# Reshaping a minibinder against the flagellar secretion chaperone FliS

Target sequence: MQNANAYQESKRQALETLTKGEVVVRLFEEASKQVKMGIFLTERGNSVKAYNAIAKAQQVISSLHRSLDMQYPISMELDAMYGFLFEQLGQANAHRDVELMKELWILINDLKDSFKEADKLVNSSKPTGR

Starting binder sequence: MELGVGEQAAKLKDPKDRVRLYRRKLKEFRKEYPEQMAAIQRSQNPAILKLLLELEGGLSSSDDDD

In silico complex, binder last:
Amino acid sequence: MQNANAYQESKRQALETLTKGEVVVRLFEEASKQVKMGIFLTERGNSVKAYNAIAKAQQVISSLHRSLDMQYPISMELDAMYGFLFEQLGQANAHRDVELMKELWILINDLKDSFKEADKLVNSSKPTGR
Amino acid sequence: MELGVGEQAAKLKDPKDRVRLYRRKLKEFRKEYPEQMAAIQRSQNPAILKLLLELEGGLSSSDDDD
Repeated sequence: MQNANAYQESKRQALETLTKGEVVVRLFEEASKQVKMGIFLTERGNSVKAYNAIAKAQQVISSLHRSLDMQYPISMELDAMYGFLFEQLGQANAHRDVELMKELWILINDLKDSFKEADKLVNSSKPTGR
Repeated sequence: MELGVGEQAAKLKDPKDRVRLYRRKLKEFRKEYPEQMAAIQRSQNPAILKLLLELEGGLSSSDDDD
């Protein structure tokens, strides 16, 4: 890794100062924004830009999928969900299936909310006591 | 639903039914396994931090030597 300039280091440290659960949540937010954009563009008949938006959402899902920690029992179920999302986003894009895109968008938001709430509920810094 | 079939995930032809199944599983995970959900995302964060920087770091003019 070359010496990233001070700006890259400052940005990295700012992200590490956030709660440890926020990075995954923000990636799901980006995927959600891209799918929403894809739906909007498909409805307007702009298939090229819609395709690109859905592809970006797939890239985010793929990265989350590849980084998934498989030591936890529920990770197998999440693994299946991420693979399903990737596959079906591609199918919905190829068929311009806006209704399916909306369903996948809802599942992505549920994943985002689930991780956001779990981190908030557990809060690794202060479980008991005060 | 067909009698005598165990799990039919690979046979679910309608992806919307698969979405409903996964959403139900997520609700279960939120109620019964919040600690695993939190642990999973914490273990992922370092590996995906670079991607988040690229997506949200709109600090333009980064030395984006792809």

The site on FliS is mostly helical. Helix 2 of the 66-residue binder lies across target Met81, Phe84 and Leu107, beside acidic residues such as Asp110. Helix 3 reaches between target Ile74 and Phe115, and helix 4 covers target Leu15, Val23 and Leu27.

All structures and binding outcomes here come from computed models of the complex, not from measurement. Each round applies swaps to the working design, the best binder so far, and is judged against it.

## Round 1: Leu26Lys and Arg30Lys

For the binder carrying Leu26Lys and Arg30Lys, predicted association is strongly disfavored relative to the starting design. In helix 2, Leu26 rests against target Met81, Asp110 and Leu111. Lysine gains a salt bridge to Asp110 but leaves Met81, while binder Lys30 loses the arginine's salt bridge to target Glu117. Placing a charge in a largely hydrophobic spot is a likely cost, though the two effects cannot be separated. Neither swap is kept.

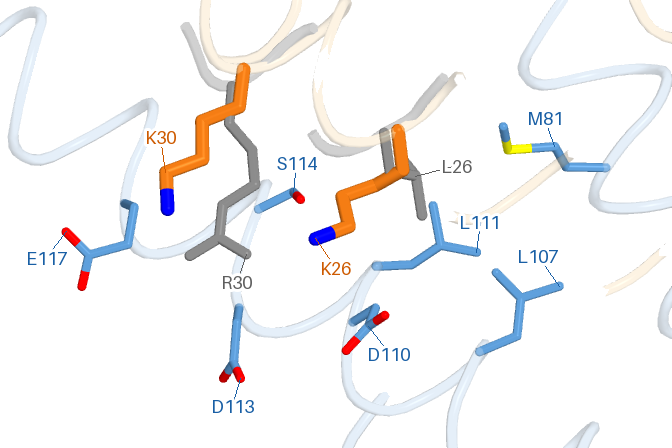
Leu26Lys and Arg30Lys near target Met81, Asp110 and Glu117, with old side chains gray, new ones orange and target residues blue. Dashes in these pictures mark polar contacts in a single prediction; the description keeps to bonds found in a majority of the models.

## Round 2: Ile40Phe and Gln44Trp

Under Ile40Phe and Gln44Trp, modelled affinity moves downward. In helix 3, Phe40 keeps most of the isoleucine's neighbors, trading target Ser75 for Phe115. In the following loop, Gln44 hydrogen-bonds to target Ser67 and the Leu64 backbone, whereas tryptophan meets only target Val23. One or both rings may be too bulky to settle here, and the pair is dropped.

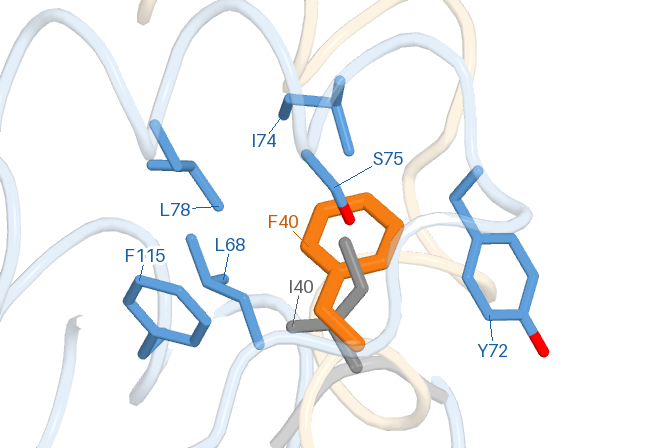
Ile40Phe among target Tyr72, Ile74, Leu78 and Phe115.

## Round 3: Gln36Glu and Gln44Ala

Gln36Glu with Gln44Ala leaves predicted binding essentially unchanged. Glu36, in helix 3, preserves the hydrogen bond to the target Ile74 backbone. Ala44 gives up the glutamine's hydrogen bonds and only grazes the target, but binder Asn45 gains a backbone bond to target Ser67. The Gln44 bonds therefore look replaceable, which points toward bulk as the trouble in round 2. The starting design stays.

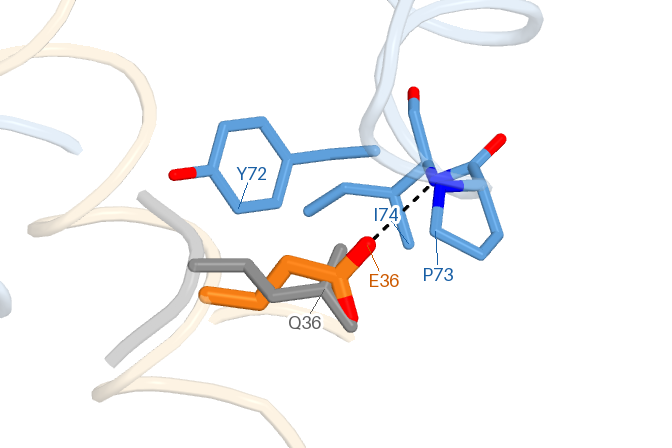
Gln36Glu beside target Tyr72, Pro73 and Ile74.

## Round 4: Met37Leu and Gln41Phe

With Met37Leu and Gln41Phe in place, computed binding stays about level. Both sit in helix 3. Leu37 retains target Ile74, Phe115 and Ala118 but loses Ser114. Phe41 forfeits a hydrogen bond to the target Phe115 backbone and spreads onto Val25 and Asp119. The added surface may simply offset what is lost, and neither swap is carried forward.

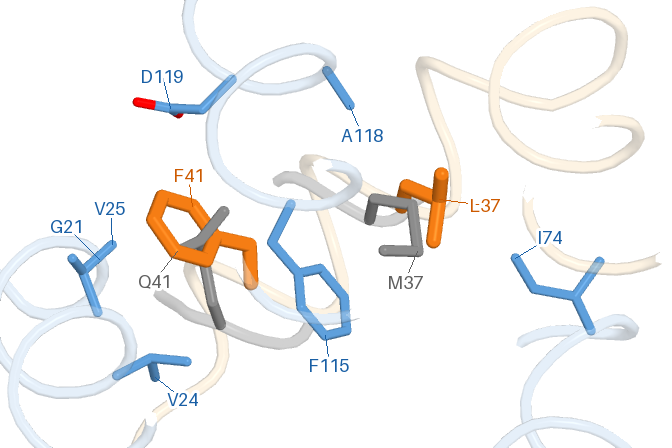
Gln41Phe and Met37Leu with target Val24, Val25, Phe115 and Ala118.

## Round 5: Lys25Arg and Leu59Val

If Lys25Arg and Leu59Val are applied, binding is expected to stay roughly flat. Lys25 in helix 2 only brushes target Met81, while arginine forms a salt bridge with target Glu77. In the binder's tail, Val59 finds target Gln8, where leucine has no stable partner. Such peripheral contacts may be worth little, since water competes for exposed charges and tails tend to move. The working design is unchanged.

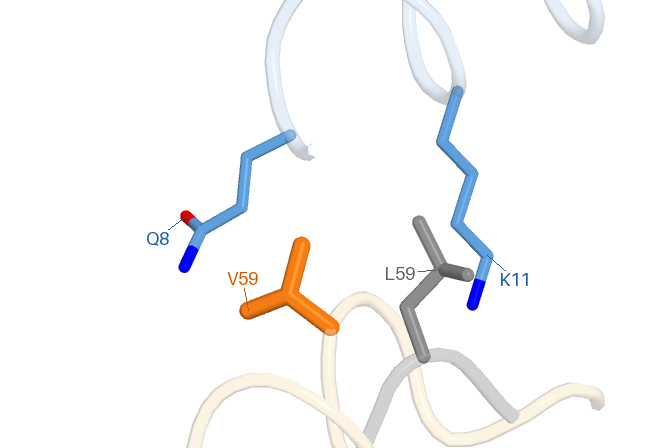
Leu59Val near target Gln8 and Lys11, with the old binder overlaid on the new pose.

## Round 6: Arg30Tyr and Ile48Leu

For the binder carrying Arg30Tyr and Ile48Leu, predicted association is on par with the working design. Tyr30 lies along target Ser114, Glu117 and Ala118, without the arginine's salt bridge. In helix 4, Leu48 keeps target Leu27 but shifts from Val23 and Val24 to Ser63, Leu64 and Ser67. Both swaps could be neutral, or one could mask the other. The pair is set aside.

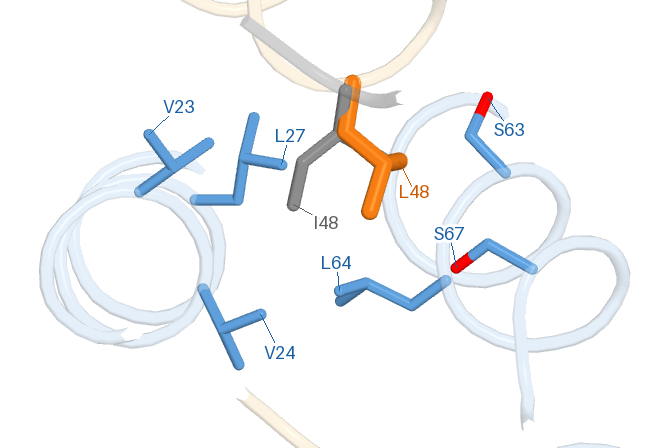
Ile48Leu among target Val23, Val24, Leu27 and Leu64.

## Round 7: Phe29Leu and Ile48Leu

Under Phe29Leu and Ile48Leu, predicted affinity moves upward. Leu48 again reaches target Ser63, Leu64 and Ser67. Leu29, in helix 2, touches target Ile74 and Glu77 just as phenylalanine does, but nearby, binder Tyr22 gains target Ala80 and binder Lys25 settles against target Met81. A smaller residue at position 29 may let the helix seat more closely, although neither swap is tested alone. Both enter the working design.

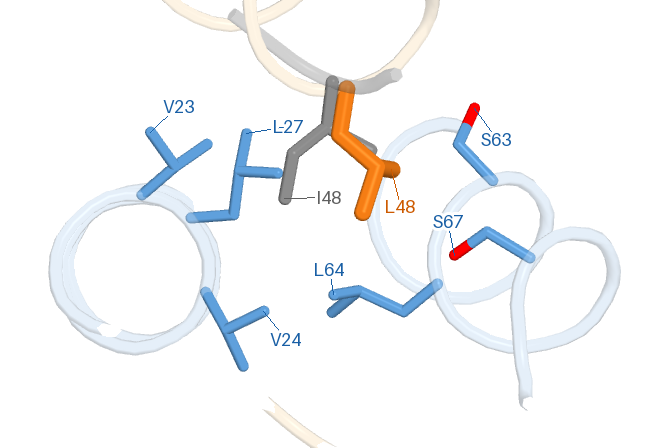
Ile48Leu with target Leu27, Ser63, Leu64 and Ser67.

## Round 8: Met1His and Lys16Tyr

Met1His with Lys16Tyr leaves modelled binding about where it was. At the binder's N-terminus, histidine loses the methionine's contact with target Glu77. Early in helix 2, Lys16 touches only target Glu103, and tyrosine adds Glu99 and Leu100, hydrogen-bonding to the latter's backbone. Extra contact at this edge brings no net benefit in this pairing, so neither swap is adopted.

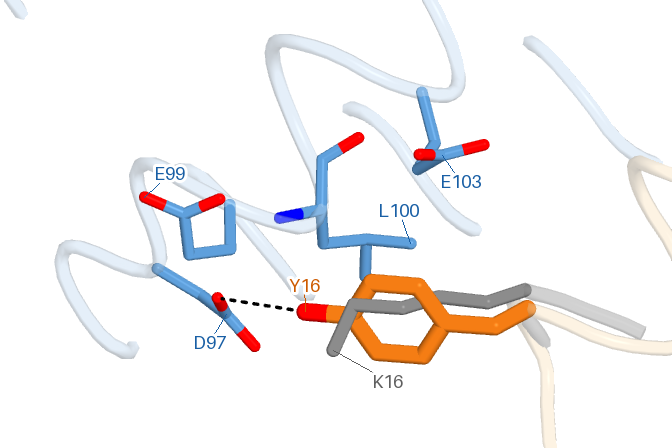
Lys16Tyr beside target Glu99, Leu100 and Glu103.

## Round 9: Leu26Ile and Gln41His

With Leu26Ile and Gln41His in place, predicted binding rises. Ile26 exchanges target Asp110 for Leu78, a better match for a hydrophobic side chain, and binder Lys27 picks up a salt bridge to that aspartate.

Gln41 hydrogen-bonds to the target Gly21 backbone. Histidine instead enters a pocket lined by target Leu64, Ser67, Leu68, Tyr82 and Phe115, and hydrogen-bonds to Tyr82. Its compact polar ring plausibly suits a greasy cavity that also holds hydroxyl groups. The credit cannot be divided, and both swaps are kept.

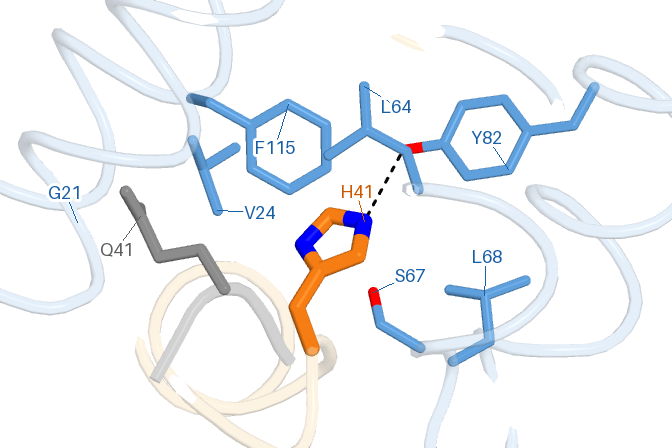
Gln41His among target Leu64, Ser67, Leu68, Tyr82 and Phe115.

## Round 10: Tyr33Lys and Glu56Asn

If Tyr33Lys and Glu56Asn are applied, binding is predicted to stay about flat. Binder loop position 33 touches target Ile74 with either side chain. Just past helix 4, Glu56 pairs with target Arg26 but sits near the like-charged Glu30. Asparagine loses the salt bridge and hydrogen-bonds to Glu30, so an attraction and a repulsion may vanish together. The working design stands.

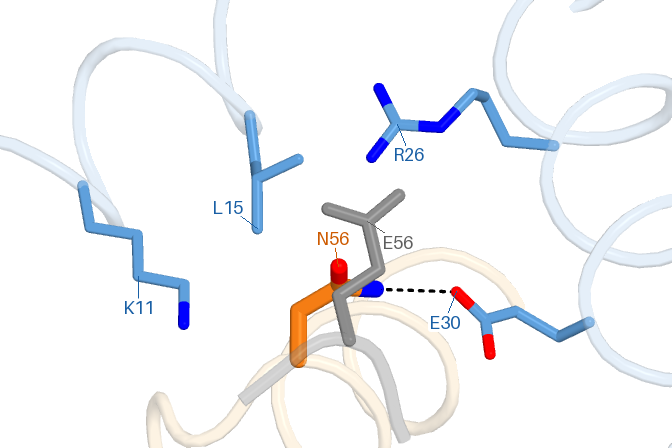
Glu56Asn near target Lys11, Leu15, Arg26 and Glu30.

## Round 11: Leu53Met and Asp63Asn

For the binder carrying Leu53Met and Asp63Asn, computed association is favored over the working design. In helix 4, Met53 keeps the leucine's contacts with target Arg12 and Leu15, and its longer chain extends to Glu16. Binder position 63 has no lasting partner before or after. Methionine offers the more visible explanation, but removing a charge from the acidic tail could also matter. Both swaps are carried forward.

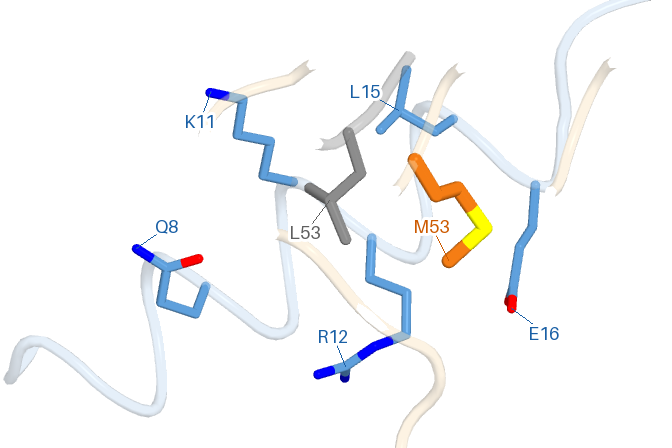
Leu53Met against target Arg12, Leu15 and Glu16.

## Round 12: Arg23Met and Leu55Tyr

Under Arg23Met and Leu55Tyr, expected affinity moves downward. In helix 2, Met23 covers target Ile106, Leu107 and Asp110 as arginine does, but cannot form the salt bridge to Asp110. In helix 4, Leu55 only skims the surface, whereas tyrosine lies against target Glu30, Lys56 and Val60 and bonds to the Lys56 backbone. The lost charge pair may outweigh these additions. Both swaps are discarded.

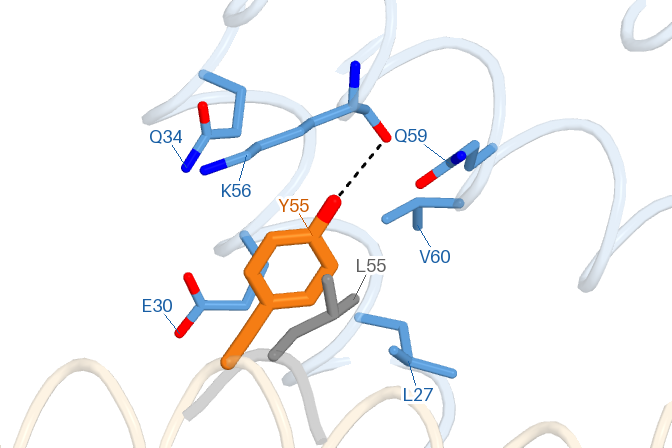
Leu55Tyr beside target Glu30, Lys56 and Val60.

## Round 13: Ile26Leu and His41Tyr

Ile26Leu with His41Tyr weakens predicted binding. Restoring Leu26 loses target Leu78, and binder Lys27 lets go of target Asp110. In the working design, His41 hydrogen-bonds to target Ser67 and Tyr82. Tyrosine abandons both and lies toward target Gly21, Val25 and Asp119, much like phenylalanine in round 4, suggesting that the larger rings do not fit the pocket. The binder keeps Ile26 and His41.

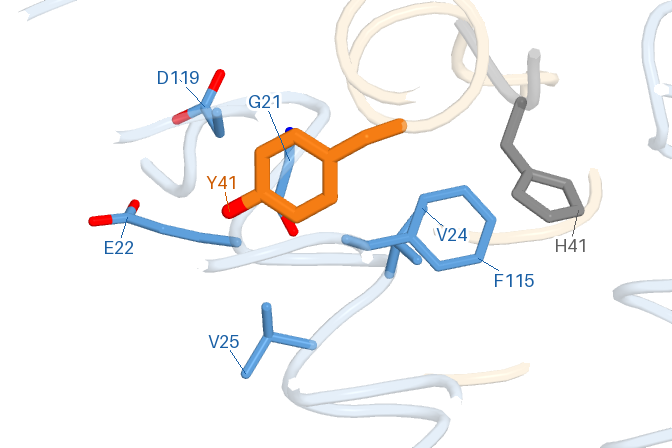
His41Tyr near target Gly21, Val25, Phe115 and Asp119, with the old binder overlaid on the new pose.

## Round 14: Tyr22Ile and Leu59Ser

With Tyr22Ile and Leu59Ser in place, modelled binding falls. In helix 2, Ile22 still meets target Met81, Phe84 and Leu107 but misses Ala80, and binder Ile26 loses target Leu78 and Ser114. Tail position 59 stays free of the target either way. The likelier cause is thus the loss of the broad tyrosine ring, which may help position the helix. Neither swap is retained.

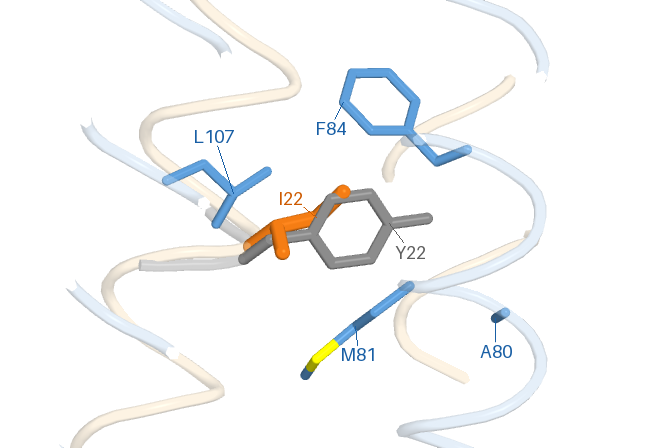
Tyr22Ile among target Ala80, Met81, Phe84 and Leu107.

## Round 15: Leu29Phe and Glu56Gln

If Leu29Phe and Glu56Gln are applied, binding is expected to go down. Phe29 adds target Met81, yet binder Tyr22 loses target Ala80 and binder Ile26 loses target Leu78. Gln56 trades the salt bridge with target Arg26 for a hydrogen bond to Glu30, as asparagine does without net penalty in round 10. Together with round 7, this suggests that phenylalanine crowds helix 2. The pair is dropped.

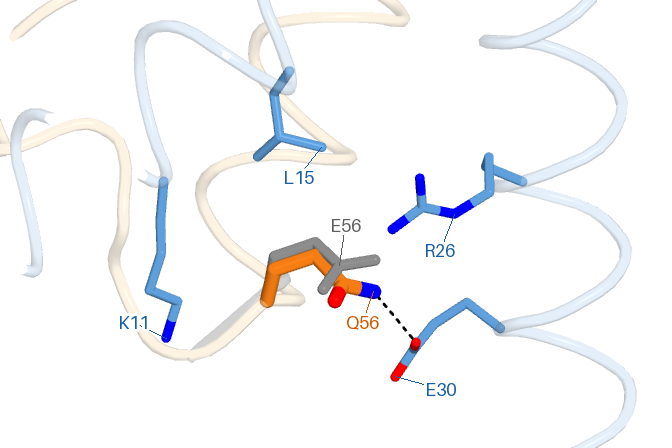
Glu56Gln near target Leu15, Arg26 and Glu30.

## Round 16: Arg23Gln and Lys25Arg

For the binder carrying Arg23Gln and Lys25Arg, predicted association is disfavored relative to the working design. Gln23 replaces the salt bridge to target Asp110 with a hydrogen bond and loses Ile106. Arg25 pairs with target Glu77, as in the neutral round 5. Both replacements of binder Arg23 accompany a decline, so its charge and reach probably matter. Neither swap is kept.

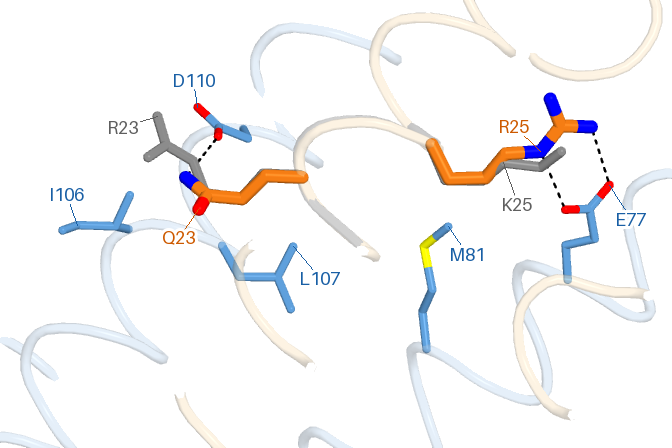
Arg23Gln and Lys25Arg with target Glu77, Met81, Leu107 and Asp110.

## Round 17: Arg42Gln and Leu49Ile

Under Arg42Gln and Leu49Ile, computed affinity moves downward. Binder loop residue Arg42 leans on target Lys20, while glutamine only brushes target Asp69. In helix 4, position 49 shifts from target Val23 to Glu16. Binder His41 also loses its hydrogen bond to target Ser67, and binder Asn45 its bond to the target Lys20 backbone. Either swap could be unsettling the turn between helices 3 and 4, and both are rejected.

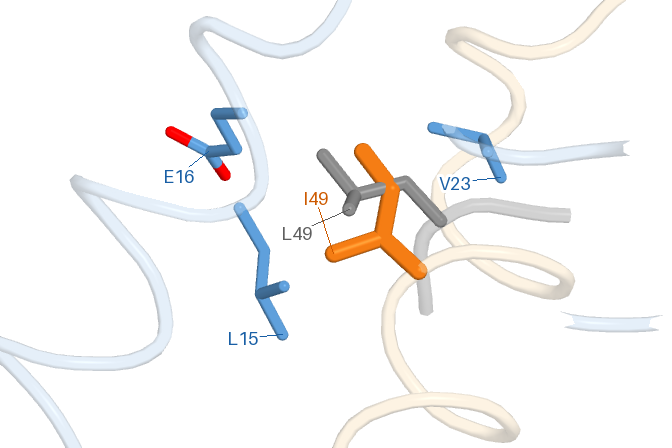
Leu49Ile beside target Leu15, Glu16 and Val23.

## The resulting design

The best design is the one from round 11, carrying Leu26Ile, Phe29Leu, Gln41His, Ile48Leu, Leu53Met and Asp63Asn. It is predicted to bind far better than the starting design, and its interface is modelled with confidence.

Final binder sequence: MELGVGEQAAKLKDPKDRVRLYRRKIKELRKEYPEQMAAIHRSQNPALLKLLMELEGGLSSSNDDD

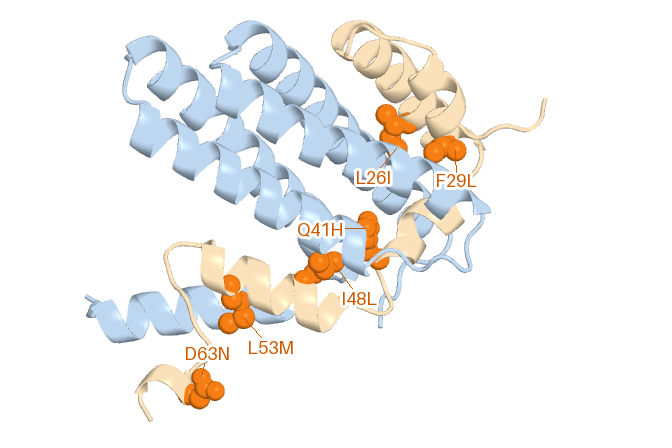
The whole final complex, with the target pale blue, the binder pale orange and side chains that differ from the start as orange spheres.

## What FliS wants from a binder

Because the swaps come in pairs, preferences at single positions are inferences. On binder helix 2, the predictions favor an aromatic Tyr22 over target Met81 and Phe84, a positive Arg23 facing target Asp110, a branched hydrophobic Ile26 reaching target Leu78, and a modestly sized Leu29 beside target Ile74.

On helix 3, they favor an aliphatic Ile40 and a small polar ring, His41, bonded to target Ser67 and Tyr82. On helix 4, they favor hydrophobic side chains: Leu48 toward target Leu64, the unvaried Leu52 over target Val23 and Leu27, and Met53 along target Leu15.

The predictions argue against a charge at binder position 26, a neutral residue at 23, large rings at 29, 40, 41 or 44, and disturbing Arg42 and Leu49 together. New contacts at the rim bring little predicted gain, while the favored designs combine close hydrophobic fit with well-placed polar partners.